Student: What is the target, and where does the binder sit on it?

Tutor: The target is the small subunit of phosphomevalonate dehydratase from Methanosarcina mazei. The site is mostly helical, with tyrosines and aliphatic side chains in the middle and charged residues around them, many on neighbouring strands and loops. Every structure and outcome here is computed rather than measured, so any could be mistaken.

Student: The target sequence is: MIPIKFKGRTISRGCAEGEVLISRDPISFLGSVDPRTGIVVEEKHSLAGKSIKGKVLVFPHGKGSTVGSYVMYQLKKNEAAPAAIINLETEPIVAVGAIISEIPLVDMLEKDPYEFLKDGDTVLVNGSEGYIELLKQGEGQAKK

The starting minibinder, 84 residues long, is: SPERERLERAARRLKARPMPLMDEYYEIDNQIFALQQLDASGIDPGHGGAIAALQREARAVFAQIVPLLSQLEVVARQLRRLRQ

The first step combines M19->I, Y25->A and F33->K in the binder's first helix. Estimate whether that improves, impairs or maintains binding.

Tutor: It likely impairs binding, so the start remains the running best. Binder M19 lies against target Y73 and I100, while the shorter, branched isoleucine reaches only I100. A25 still meets target Y70. K33 stays against target R36, putting a positive charge beside another. Elsewhere, binder K15 loses its salt bridge to target E102. With three substitutions together, none can be singled out.

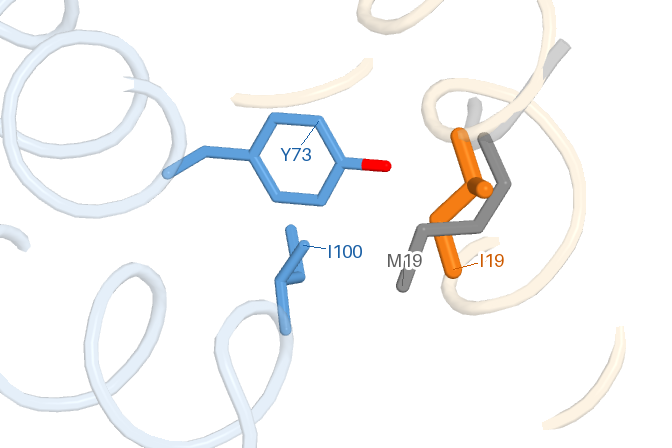
M19->I beside target Y73 and I100, with the old side chain gray, the new one orange and the target's residues blue. Dashes in these pictures mark polar contacts in a single prediction; some don't hold up in repeat predictions, and the text doesn't count them.

Student: Does Y25->A on its own make the binder bind better?

Tutor: Yes, predicted binding goes up, and A25 is carried forward. Alanine keeps the tyrosine's contact with target Y70, which now also hydrogen bonds to binder D29 and the backbone of binder Y26. D29 trades its salt bridge with target R36 for a backbone hydrogen bond. Removing a bulky ring may let the helix settle around Y70. This suggests the previous loss involves M19->I, F33->K or both.

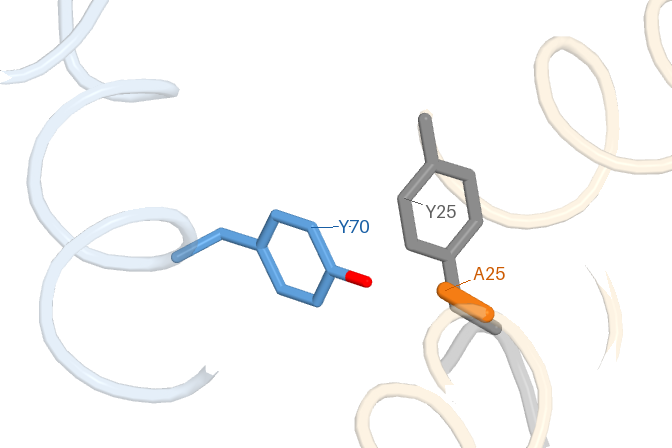
Y25->A beside target Y70.

Student: What is the expected affinity change for Y26->E with F33->Y?

Tutor: A large predicted decrease, so neither is kept. In the running best, binder Y26 rests against target K77 and N78 and hydrogen bonds to N78, while F33 leans on target R36. The variant cannot be placed reliably on the target, so there are no new contacts to explain the loss. Replacing an interface ring with a charge that is costly to strip of water could contribute, but F33->Y cannot be cleared.

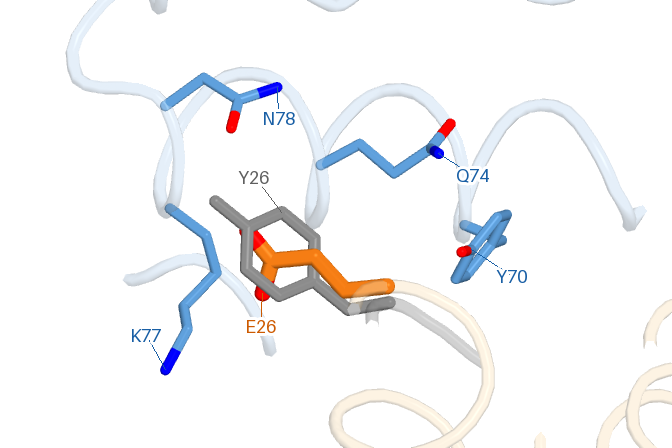
Y26->E with target Y70, Q74, K77 and N78.

Student: Is a variant with Y26->M, L69->Q and Q84->W expected to keep, gain or lose binding?

Tutor: It is likely to keep it, and the running best is unchanged. Binder M26 gives up the hydrogen bond to target N78 but lies along Y70, Y73, Q74 and K77. In the binder's second helix, L69 touches target T66, V96 and I100; glutamine retains V96 and hydrogen bonds to target S69. At the binder's tail, W84 keeps the contact with target R9 and adds M108. Gains and losses may cancel, or each may be small.

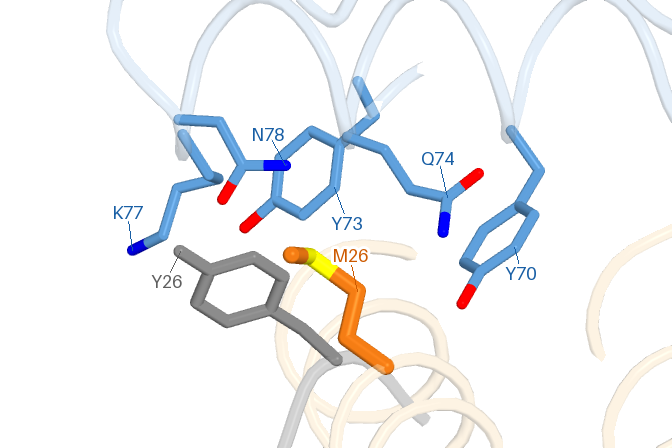
Y26->M with target Y70, Y73, Q74, K77 and N78.

Student: Say whether F33->D with F62->L hurts or helps binding.

Tutor: It hurts badly in the prediction, and both are dropped. Binder D33 stays against target R36 and adds a salt bridge, which looks favourable. In the second helix, F62 spans target V67 and Y70, whereas leucine reaches only Y70. Losing the ring's broad nonpolar face is a plausible cause, though this step alone cannot separate the two substitutions.

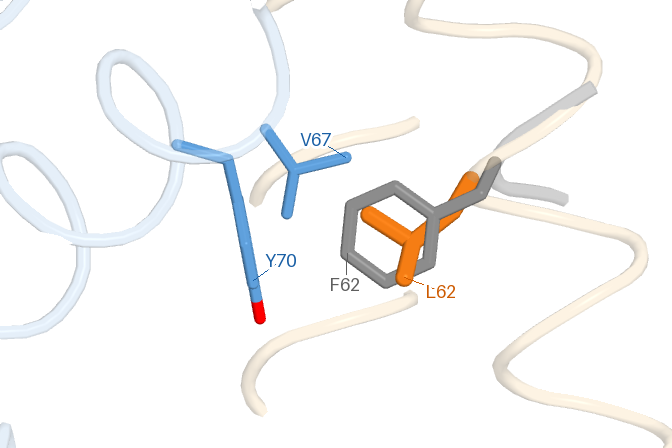
F62->L beside target V67 and Y70.

Student: Consider M19->V, L72->M and R80->M together. Do they raise, lower or preserve binding?

Tutor: They raise predicted binding, and all three join the running best. Binder R80 touches target R9 and I11, holding its positive charge close to that of R9. Methionine removes that repulsion, keeps both contacts, adds target P92 and A95, and hydrogen bonds to R9 through its backbone. Binder M72 settles onto target V96 and I100, which leucine only grazes. V19, by contrast, largely withdraws from target Y73 and I100. The second helix plausibly supplies the gain, but no substitution is isolated.

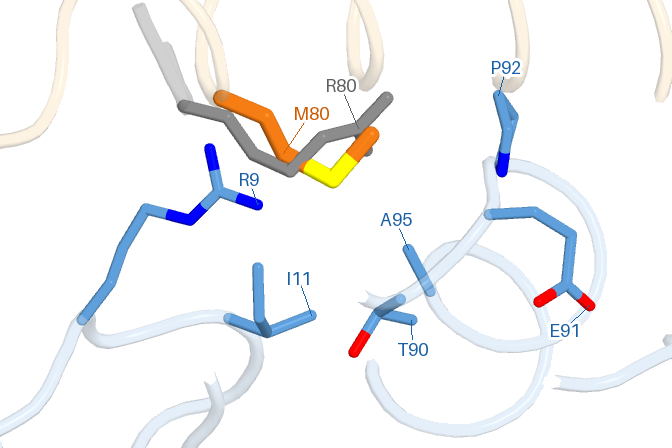
R80->M with target R9, I11, T90, E91, P92 and A95.

Student: Estimate whether R4->E with S70->K improves, impairs or maintains binding.

Tutor: It likely improves binding, and both are carried forward. The contacts do not explain why. Binder position 4 has no lasting contact with the target as either residue, and position 70 only brushes target T66 before and after. Longer-range electrostatics or a steadier helix might contribute, since lysine generally suits a helix better than serine.

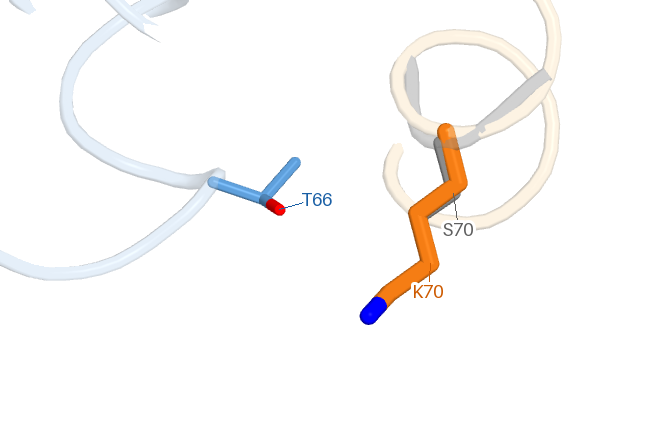
S70->K beside target T66.

Student: Does A58->K make it bind better?

Tutor: Yes, modelled binding goes up slightly, and K58 is kept. Alanine at this second-helix position has no consistent target contact, while the longer lysine just reaches target Y70. The backbone of binder A25 also gains a hydrogen bond to Y70, so the benefit may come from a small adjustment around that ring.

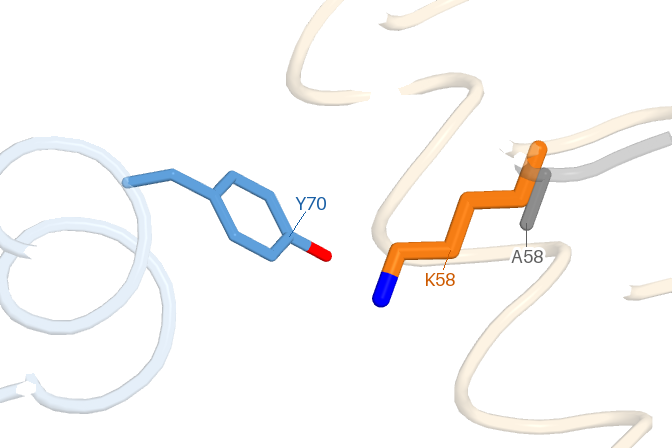
A58->K beside target Y70.

Student: What affinity change is expected for F33->D alone?

Tutor: None to speak of is predicted, so F33 stays. The ring's contact with target R36 becomes a salt bridge, but binder D29 and N30 lose their hydrogen bonds to that arginine, which may make it an even trade. This points to F62->L as the likelier cause of the large loss when the two are paired, although the surrounding design now differs.

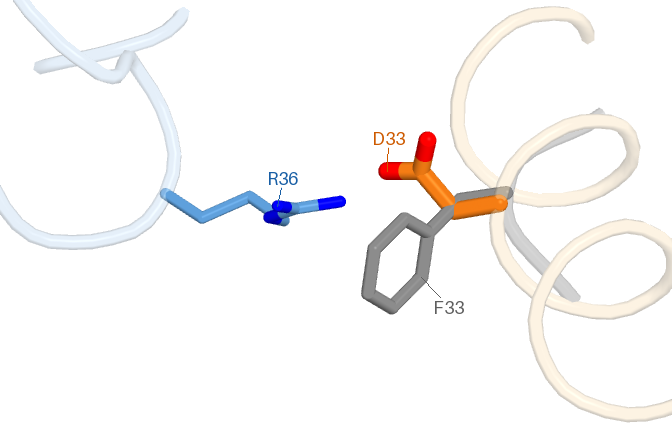
F33->D beside target R36.

Student: Should the K15->Y variant keep, gain or lose binding?

Tutor: It is likely to keep it, and the running best retains K15. This first-helix lysine touches target I100, hydrogen bonds to the backbone of I99 and forms a salt bridge with E102. Tyrosine simply rests against I99. Nonpolar contact may compensate, or the polar links may be worth little because water competes for them.

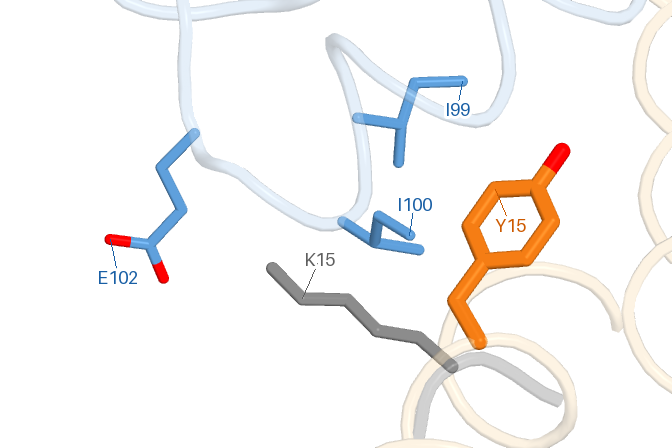
K15->Y with target I99, I100 and E102.

Student: Say whether M22->F hurts or helps.

Tutor: Neither, by the prediction, so M22 stays. From the first helix, the methionine already fits among target Y70, Y73 and I100. Phenylalanine keeps those neighbours and adds target S69, but other contacts slip, including the salt bridge from binder E8 to target R13. The spot appears to accept either large hydrophobic side chain.

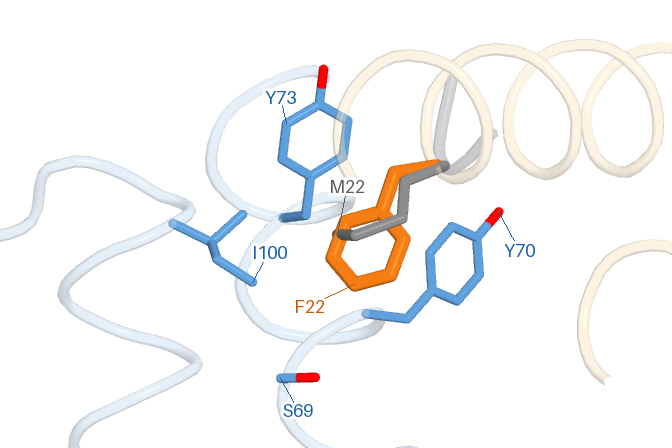
M22->F with target S69, Y70, Y73 and I100.

Student: Consider Q84->F. Does it raise, lower or preserve binding?

Tutor: It preserves computed binding and is not adopted. Glutamine and phenylalanine both lie against target M108. This is the binder's terminal residue, where mobility may limit what a ring can add. That fits the earlier variant containing W84, which also comes out level.

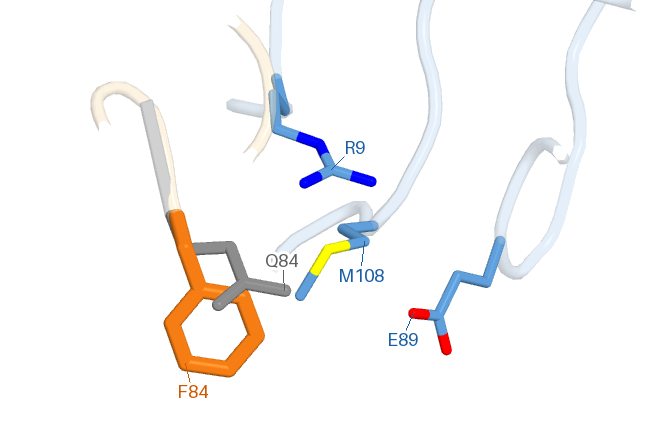
Q84->F with target R9, E89 and M108.

Student: Estimate whether A76->I improves, impairs or maintains binding.

Tutor: It likely improves binding slightly, and I76 enters the running best. Alanine, in the second helix, only skims target A95 and V96. Isoleucine sits against V96 and I99, and binder M72 now reaches I99 too. Fuller coverage of this hydrophobic patch probably helps, perhaps partly offset by binder E73 losing its contact with target V96 and its hydrogen bond to target T66.

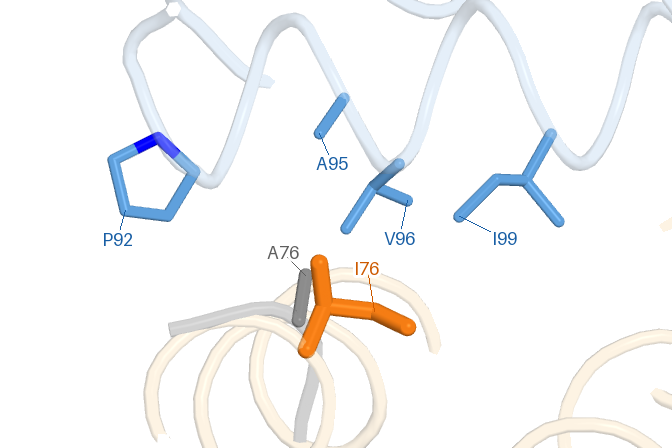
A76->I with target P92, A95, V96 and I99.

Student: Does Y26->N make it bind better?

Tutor: No, predicted binding stays about the same, and Y26 remains. Asparagine loses the ring's contacts with target Q74, K77 and N78, but hydrogen bonds to Q74 and keeps the backbone hydrogen bond to target Y70. Together with the methionine variant, this suggests the ring is dispensable. The large loss in the Y26->E step may therefore reflect the negative charge, the accompanying F33->Y, or both.

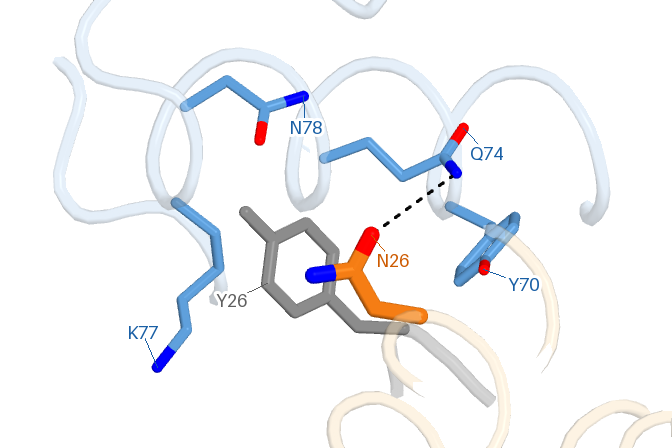
Y26->N with target Y70, Q74, K77 and N78.

Student: Which design is best overall?

Tutor: The one carrying R4->E, M19->V, Y25->A, A58->K, S70->K, L72->M, A76->I and R80->M. It is predicted to bind far better than the start, and its interface is modelled with confidence. Its sequence is: SPEEERLERAARRLKARPVPLMDEAYEIDNQIFALQQLDASGIDPGHGGAIAALQREKRAVFAQIVPLLKQMEVVIRQLMRLRQ

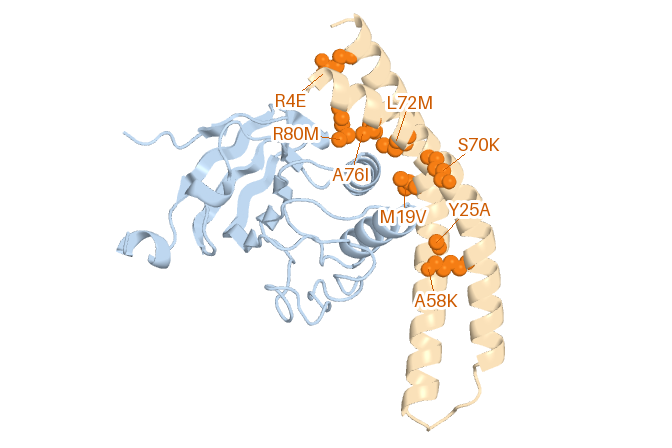
The whole final complex, with the target pale blue, the binder pale orange and side chains that differ from the start as orange spheres.

Student: What does this target want from a binder?

Tutor: The predictions favor a close fit around target Y70. On the binder, that means a small residue at 25, a large hydrophobic one at 22, either methionine or phenylalanine, and probably an aromatic ring at 62. Lysine at 58 adds a little.

They also favor nonpolar coverage of target V96, I99 and I100, supplied by binder M72 and I76, and an uncharged side chain such as methionine at 80, beside target R9, I11 and P92. Of these three, only I76 is assessed alone. Binder E4 and K70 are favored as a pair, for unclear reasons.

Around that core, binder E8, K15 and D23 pair with target R13, E102 and K77, and binder D29 hydrogen bonds to target Y70 and Q74. The rim seems fairly tolerant, accepting tyrosine at 15, asparagine at 26, aspartate at 33 and phenylalanine at 84 without predicted gain or loss.

The predictions argue against a bulky tyrosine at 25 and against glutamate at 26 combined with tyrosine at 33. Less certainly, because those substitutions come in groups, they also disfavor shrinking F62 to leucine and placing a positive charge at binder 33 or 80, next to the target's arginines.